# Side chain by side chain: a minibinder for acylphosphatase

The target was acylphosphatase from Aliivibrio fischeri: MSQKSYLFNVKGKVQRVGFRFHTAHNALKLGLTGYARNQEDGSVEVLVCGSKDKINQFLEWLQVGPQLARVDSIKQEETQWQELTDFKMY

The starting design was an 80-residue minibinder: LSAEEIAVIAEMRMLKRLYPEFKANVREEARRRLAAGKEPDADVEEMAREDLEFVKAVFKRTLRELREELRQARRRRGAQ

Predicted structure:
Amino acid sequence: MSQKSYLFNVKGKVQRVGFRFHTAHNALKLGLTGYARNQEDGSVEVLVCGSKDKINQFLEWLQVGPQLARVDSIKQEETQWQELTDFKMY
Amino acid sequence: LSAEEIAVIAEMRMLKRLYPEFKANVREEARRRLAAGKEPDADVEEMAREDLEFVKAVFKRTLRELREELRQARRRRGAQ
Repeated sequence: MSQKSYLFNVKGKVQRVGFRFHTAHNALKLGLTGYARNQEDGSVEVLVCGSKDKINQFLEWLQVGPQLARVDSIKQEETQWQELTDFKMY
Repeated sequence: LSAEEIAVIAEMRMLKRLYPEFKANVREEARRRLAAGKEPDADVEEMAREDLEFVKAVFKRTLRELREELRQARRRRGAQ
């Protein structure tokens, strides 16, 4: 299994609902690295790096999000693989 | 320790690391928005305060649930 990198733009009620905290937690549980970054338009940019199988499991969670979030849409793009060691919140 | 206990302890340690990192991020984001001057200061400060309080509640609840899972795992190991 090759390592992959995916960038997600998550729109909805996803700021001020603990989204980045839960995202970091779920990504790290799956062994993924990357980041979650609040955007000025109210969306959250999420990068995950790891195996495709783990990224798919993460995406299943991401479509639902934490209890107080409302995920309206996710746009995804495979990006150039990045060798990261942690999951950051911005 | 059983494998179950080890996994729960590792998750608890992960949460304890993530929480202060998130608090630092919320505060840094508030500093940047105040410096930018595009929003009323009181609104930026209120949003930061709300974010900190909300995640504190989530952290405490999740940690409490993990502590209960650890207690159950210890009872299962002790039951032999």

The site centered on a target helix carrying Arg20, Phe21, His22, Ala24, His25, Leu28 and Lys29, a mix of hydrophobic surface and polar or positively charged groups. It was flanked by the loop from Gln15 to Gly18 and by Asp86, Met89 and Tyr90 near the end of the chain. The binder faced this surface with its first two helices.

Every structure and effect described here was computed, by comparing predicted interfaces, and none was measured. All mutations were in the binder, and each mutant was built on and compared with the current lead, the best design up to that point.

## 1. p.Glu11Thr/p.Leu15Ser/p.Phe22Met

According to the prediction, p.Glu11Thr/p.Leu15Ser/p.Phe22Met made the binder far worse at holding the target. All three positions lay on the first helix. Glu11 had formed a hydrogen bond with target His25 and a salt bridge with Lys29, Leu15 had rested on target Phe21 and His25, and Phe22 had sat against target Arg20, Phe21 and Met89.

The mutant could not be placed reliably on the target. Losing a charge along with hydrophobic surface was a plausible cause, though no single mutation could be blamed.

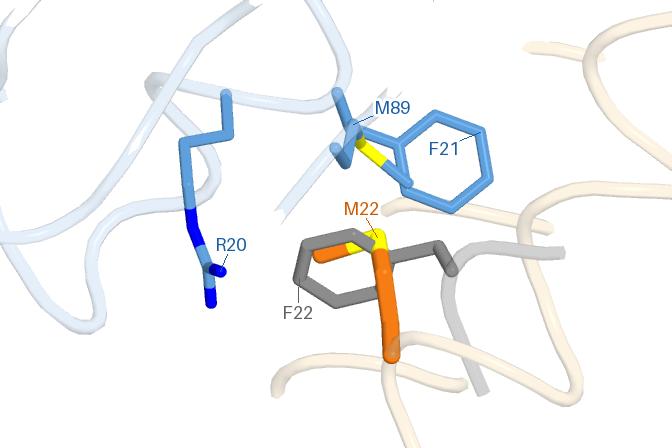
The p.Phe22Met mutation, with the old side chain in gray, the new one in orange, and target Arg20, Phe21 and Met89 in blue. Throughout, dashed lines are the polar contacts of just the one model drawn; the text counts only contacts that most of the models share.

## 2. p.Glu29Gln

The computed effect of p.Glu29Gln on binding was strongly unfavorable. Glu29, farther along the first helix, had made a salt bridge with target Arg20, and with glutamine there was no dependable model of the complex. Glutamine has nearly the shape of glutamate but is neutral, which suggested that the charge itself mattered.

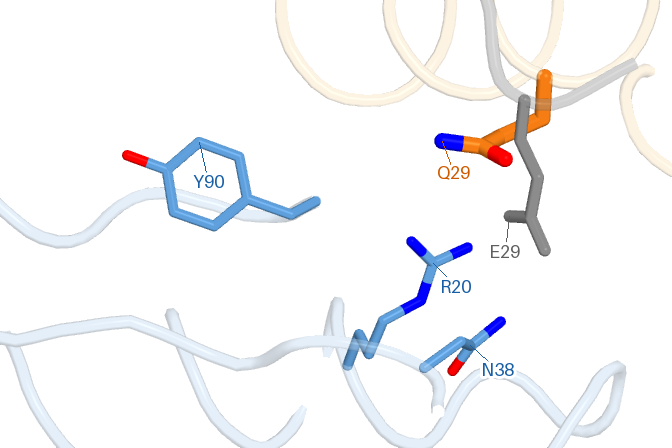
The p.Glu29Gln mutation beside target Arg20, Asn38 and Tyr90.

## 3. p.Leu15Asp

In terms of predicted binding, p.Leu15Asp was a long step backward from the current lead. Leu15 had covered parts of target Phe21 and His25, whereas the mutant's position on the target was uncertain. Aspartate is short, charged and costly to remove from water, so it was probably a poor partner for these rings.

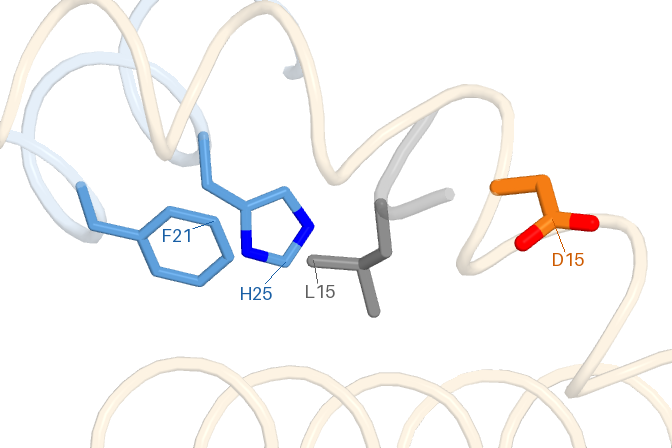
The p.Leu15Asp mutant overlaid on the earlier design's pose, with target Phe21 and His25.

## 4. p.Leu18Tyr

Binding after p.Leu18Tyr was predicted to be much weaker. Leu18, on the first helix, had nestled among target Phe21, Ala24, His25 and Leu28 at the heart of the site. No trustworthy arrangement emerged with tyrosine, whose large ring or polar hydroxyl may have been hard to accommodate there.

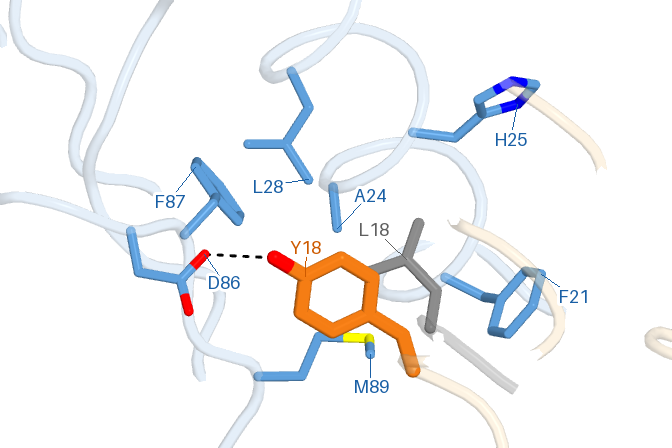
The p.Leu18Tyr mutation among target residues including Phe21, Ala24, His25 and Leu28.

## 5. p.Leu18Phe

The prediction for p.Leu18Phe was a far poorer hold on the target. Leucine's fit against the target helix again gave way to an uncertain complex. Phenylalanine lacks tyrosine's hydroxyl, so the two results together pointed to the bulky, flat ring as the problem.

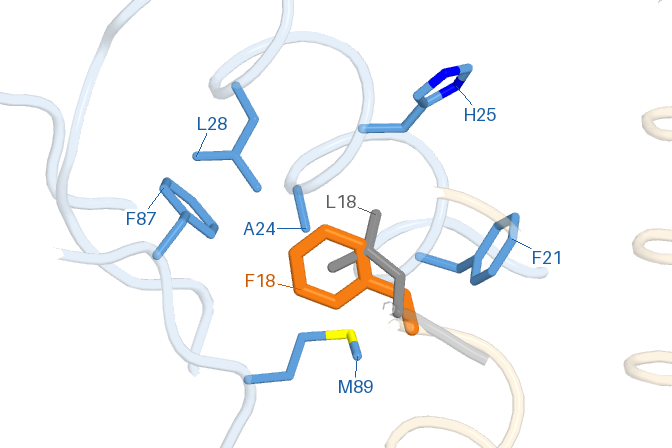
The p.Leu18Phe mutation with target Phe21, Ala24, His25, Leu28, Phe87 and Met89.

## 6. p.Glu11Asp

The modelled effect of p.Glu11Asp on binding was unfavorable, and the starting design remained the current lead. Aspartate kept the negative charge but was one methylene shorter. It may have struggled to reach target His25 and Lys29 as Glu11 had, although the mutant's placement was too doubtful to confirm that.

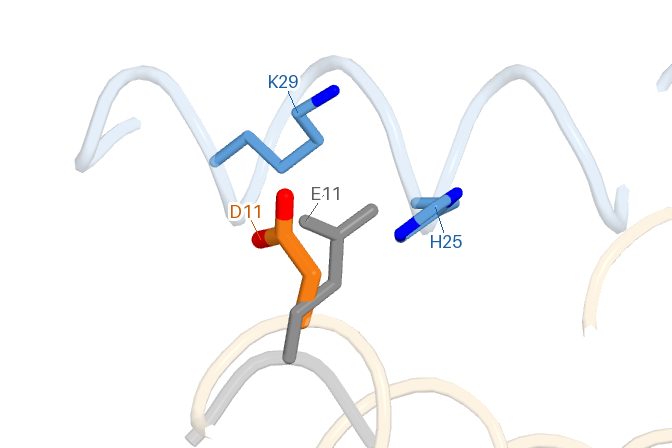
The p.Glu11Asp mutation next to target His25 and Lys29.

## 7. p.Phe54Ala

For predicted binding, p.Phe54Ala was a large improvement over the current lead, and it was carried forward. Phe54, on the second helix, had pressed against the target loop residues Val17, Gly18 and Leu68. Alanine touched only Val17.

Elsewhere, binder Tyr19 gained contact with target Phe21, binder Phe22 with target Ala24, and binder Glu50 packed against target Arg16. Binder Asn25 lost its hydrogen bonds to target Arg20 and the Met89 backbone, along with its contact with Tyr90. One reading was that the large ring had propped the binder in a less suitable position, and trimming it let other side chains settle.

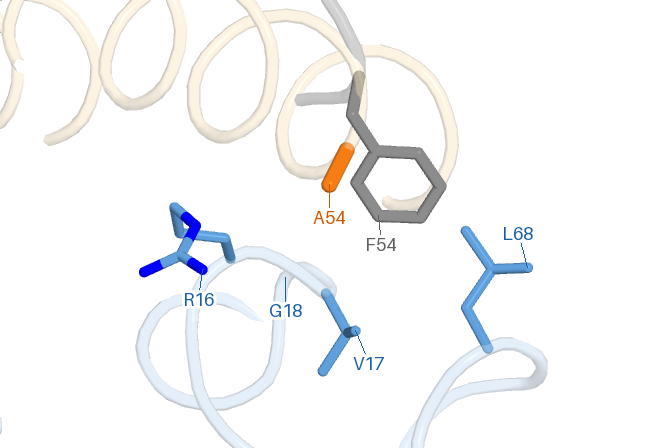
The p.Phe54Ala mutation facing target Arg16, Val17, Gly18 and Leu68.

## 8. p.Val58Phe

Expected binding after p.Val58Phe was about the same, so the current lead stayed. On the second helix, Val58 had met target Gly18, Phe21, His22 and Pro66. Phenylalanine kept Phe21 and His22 and exchanged the others for His25.

Binder Asn25 recovered its earlier contacts, but binder Met14 left target His25, and binder Phe22 left target Arg20 and Ala24. The gains and losses apparently balanced.

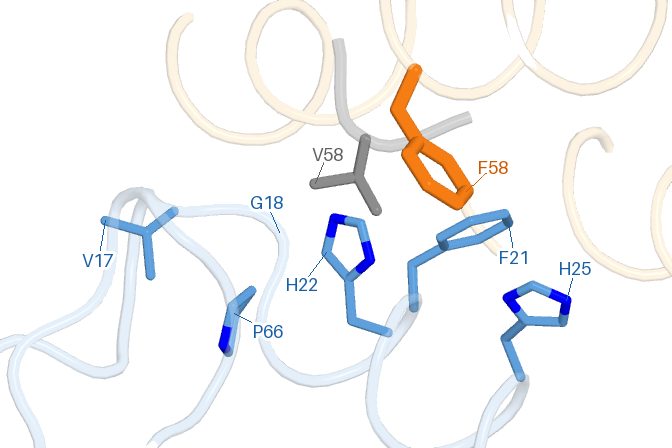
The p.Val58Phe mutation near target residues including Gly18, Phe21, His22, His25 and Pro66.

## 9. p.Leu18Ile

According to the prediction, p.Leu18Ile made the binder better at holding the target, and it joined p.Phe54Ala in the current lead. By this stage Leu18 touched target Phe21, His25 and Leu28 but no longer Ala24. Isoleucine kept those contacts and reached Ala24 again.

Isoleucine matches leucine in size but branches closer to the backbone. Taken with the aromatic mutants, this suggested a pocket suited to a medium aliphatic side chain and sensitive to its shape.

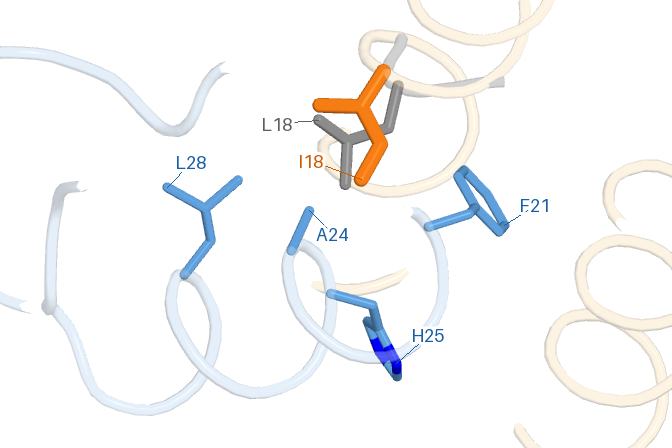
The p.Leu18Ile mutation among target Phe21, Ala24, His25 and Leu28.

## 10. p.Phe22Ile/p.Glu50Lys/p.Arg61Ser

The combination p.Phe22Ile/p.Glu50Lys/p.Arg61Ser had a strongly unfavorable effect on computed binding. Phe22 had spanned target Arg20, Phe21, Ala24 and Met89. On the second helix, Glu50 had made a salt bridge with target Arg16, and Arg61 a hydrogen bond with target Gln67.

The mutant gave no reliable complex. Lysine near Arg16 could have turned attraction into repulsion, but the missing ring or hydrogen bond might have mattered as much.

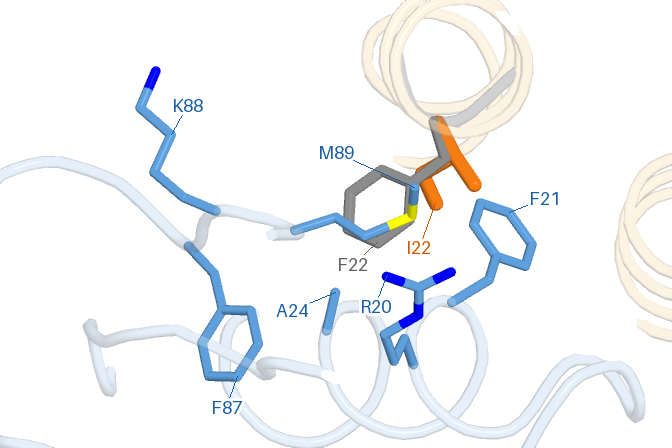
The p.Phe22Ile mutation, overlaid on the earlier design's pose, with target residues including Arg20, Phe21, Ala24 and Met89.

## 11. p.Val55Gly

In modelled binding, p.Val55Gly was neither a gain nor a loss, and the current lead was unchanged. Val55, on the second helix, had leaned on target Phe21, while glycine only grazed Gly18 and Phe21.

Binder Asn25 regained its hydrogen bonds and its contact with target Tyr90. Meanwhile binder Phe22 drew away from target Arg20 and Ala24, and binder Val26 from target Met89. The valine side chain seemed dispensable, perhaps because the interface could readjust.

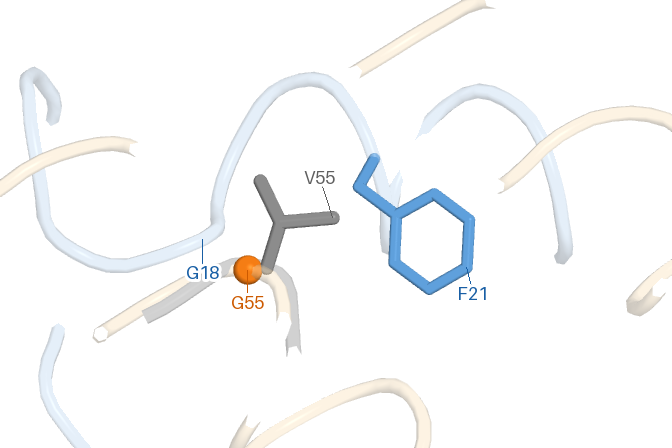
The p.Val55Gly mutation beside target Gly18 and Phe21.

## 12. p.Asp51Tyr

Binding after p.Asp51Tyr was computed to be much weaker. In the current lead, Asp51 on the second helix lay against target Arg16 and formed a salt bridge with Arg20. How the mutant would sit remained unresolved. A small acid probably suited this arginine-flanked loop in a way that a large neutral ring could not.

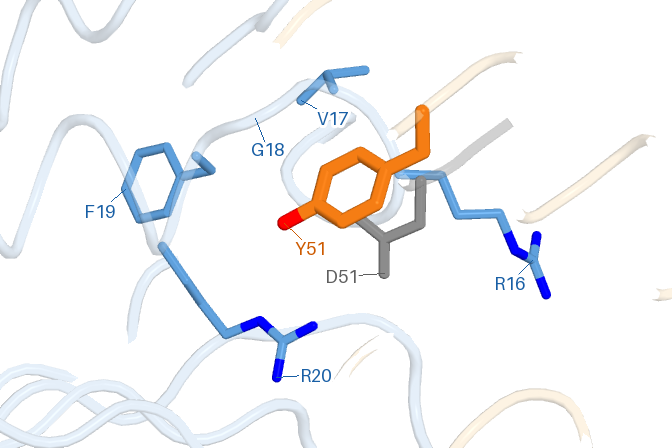
The p.Asp51Tyr mutation along the target stretch from Arg16 to Arg20.

## 13. p.Glu11Lys/p.Val55Tyr/p.Val58Ile

With p.Glu11Lys/p.Val55Tyr/p.Val58Ile, the binder was predicted to hold the target far less well. Glu11 had paired with target Lys29 and His25, and both valines had bordered target Phe21. Lysine may have repelled Lys29, and the larger side chains may have crowded Phe21. Without a credible model of the complex, or the single mutants, these causes could not be separated.

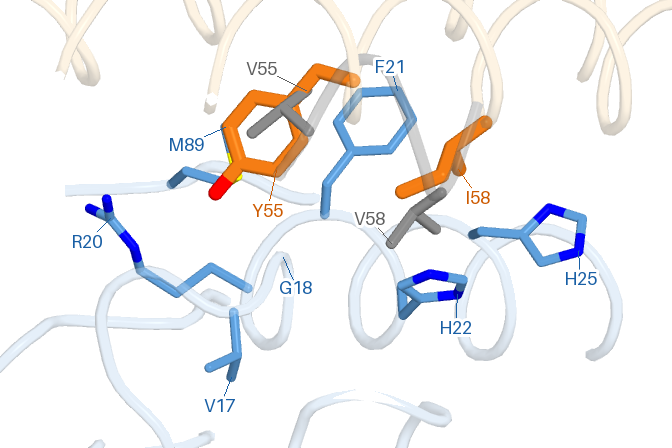
The p.Val58Ile and p.Val55Tyr mutations with target residues including Gly18, Phe21, His22 and His25.

## 14. p.Asn25Ala/p.Val55Gly/p.Val58Phe

The predicted effect of p.Asn25Ala/p.Val55Gly/p.Val58Phe on binding was favorable, and all three mutations entered the current lead. Ala25, on the first helix, kept asparagine's contact with target Met89. Gly55 only brushed the target, and Phe58 lay against target Phe21, His22 and His25.

Binder Glu29 gained packing and a hydrogen bond with target Asn38, and binder Phe22 traded target Arg20 for Gly18. Binder Glu11 lost its packing against target His25, as did binder Met14 against target Lys29.

The mutations at 55 and 58 had each been neutral alone, the latter on an earlier lead. The gain could therefore have come from Ala25 or from the combination, for instance if glycine made room for the ring one helical turn away.

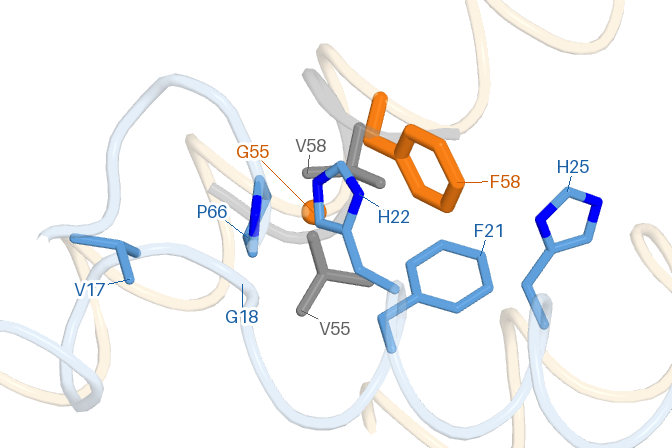
The p.Val58Phe and p.Val55Gly mutations with target residues including Gly18, Phe21, His22 and His25.

## 15. p.Met14Arg/p.Ala54Val/p.Phe58Ile

In terms of expected binding, p.Met14Arg/p.Ala54Val/p.Phe58Ile was a step backward from the current lead. Met14, on the first helix, had touched target His25 and Leu28, but arginine kept only Leu28. Ile58 also gave up target His25, meeting Gly18 instead, and Val54 reached target Leu68 as Phe54 once had.

Binder Glu11 and Thr62 picked up packing against target His25, while binder Phe22 lost target Gly18. Renewed bulk at 54 or the altered cover over His25 may have been responsible, but neither was tested alone.

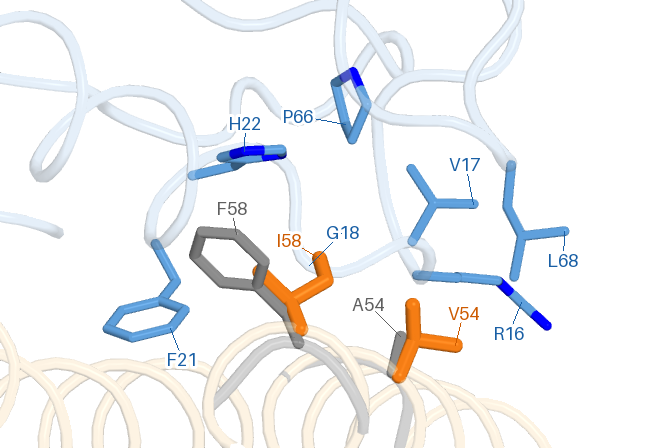
The p.Phe58Ile and p.Ala54Val mutations with target residues including Val17, Gly18, Phe21, His22 and Leu68.

## 16. p.Met14Trp/p.Met47Val/p.Thr62Leu

Predicted binding after p.Met14Trp/p.Met47Val/p.Thr62Leu was weaker, and the mutant was not kept. Trp14 added target Ala24 to methionine's contacts, and Leu62 rested on target His25, which threonine had hardly reached. On the second helix, Val47 only skimmed target Arg16, where methionine had lain against Gln15 and Arg16.

Binder Ile18 exchanged target Ala24 and His25 for Met89, binder Ala25 met target Tyr90, and binder Arg33 came near the similarly charged target Arg16. Tryptophan may have displaced Ile18 from its pocket, though the shorter side chain at 47 and the charge repulsion were also candidates.

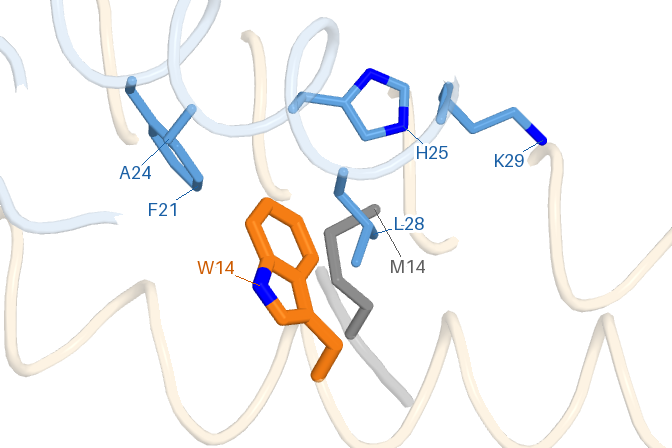
The p.Met14Trp mutation with target Phe21, Ala24, His25, Leu28 and Lys29.

## What this target wants from a binder

The best design was mutant 14, which carried p.Leu18Ile/p.Asn25Ala/p.Phe54Ala/p.Val55Gly/p.Val58Phe relative to the start. It had a confidently modelled interface and was predicted to bind far better than the starting design.

Its sequence was: LSAEEIAVIAEMRMLKRIYPEFKAAVREEARRRLAAGKEPDADVEEMAREDLEAGKAFFKRTLRELREELRQARRRRGAQ

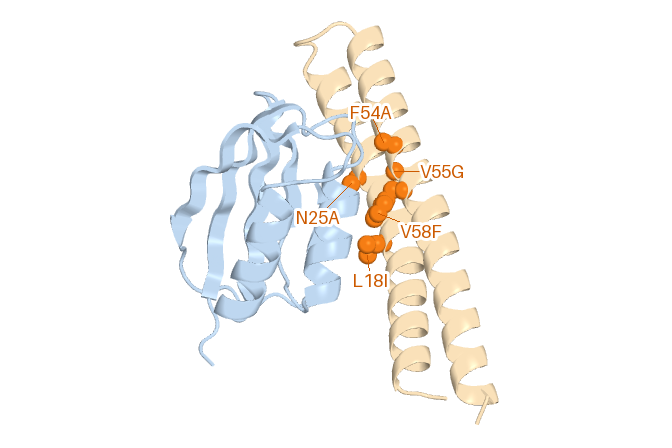
The whole final complex, with the target in pale blue, the binder in pale orange and side chains that differ from the start as orange spheres.

The predictions favored a fitted hydrophobic patch around target Phe21, Ala24, His25 and Leu28. On the binder, that meant leucine over aspartate at 15 and a medium aliphatic residue at 18, with isoleucine the best of those tried. Met14 and Phe22 completed the patch, although they were changed only in combinations.

Around it, the predictions favored acids facing the target's positive charges: binder Glu11 for Lys29, Glu29 for Arg20, and Asp51 for Arg20 and the backbone of Val17 and Gly18. Binder Glu50, opposite target Arg16, fitted the pattern on less direct evidence. They also favored a small side chain at binder position 54, against target Val17, where alanine gave the largest gain. Binder Ala25, Gly55 and Phe58 helped as a set.

The changes to avoid, on these predictions, were aromatic rings at binder positions 18 and 54, aspartate at 15, a shorter acid at 11, and loss of the negative charge at 29 or 51.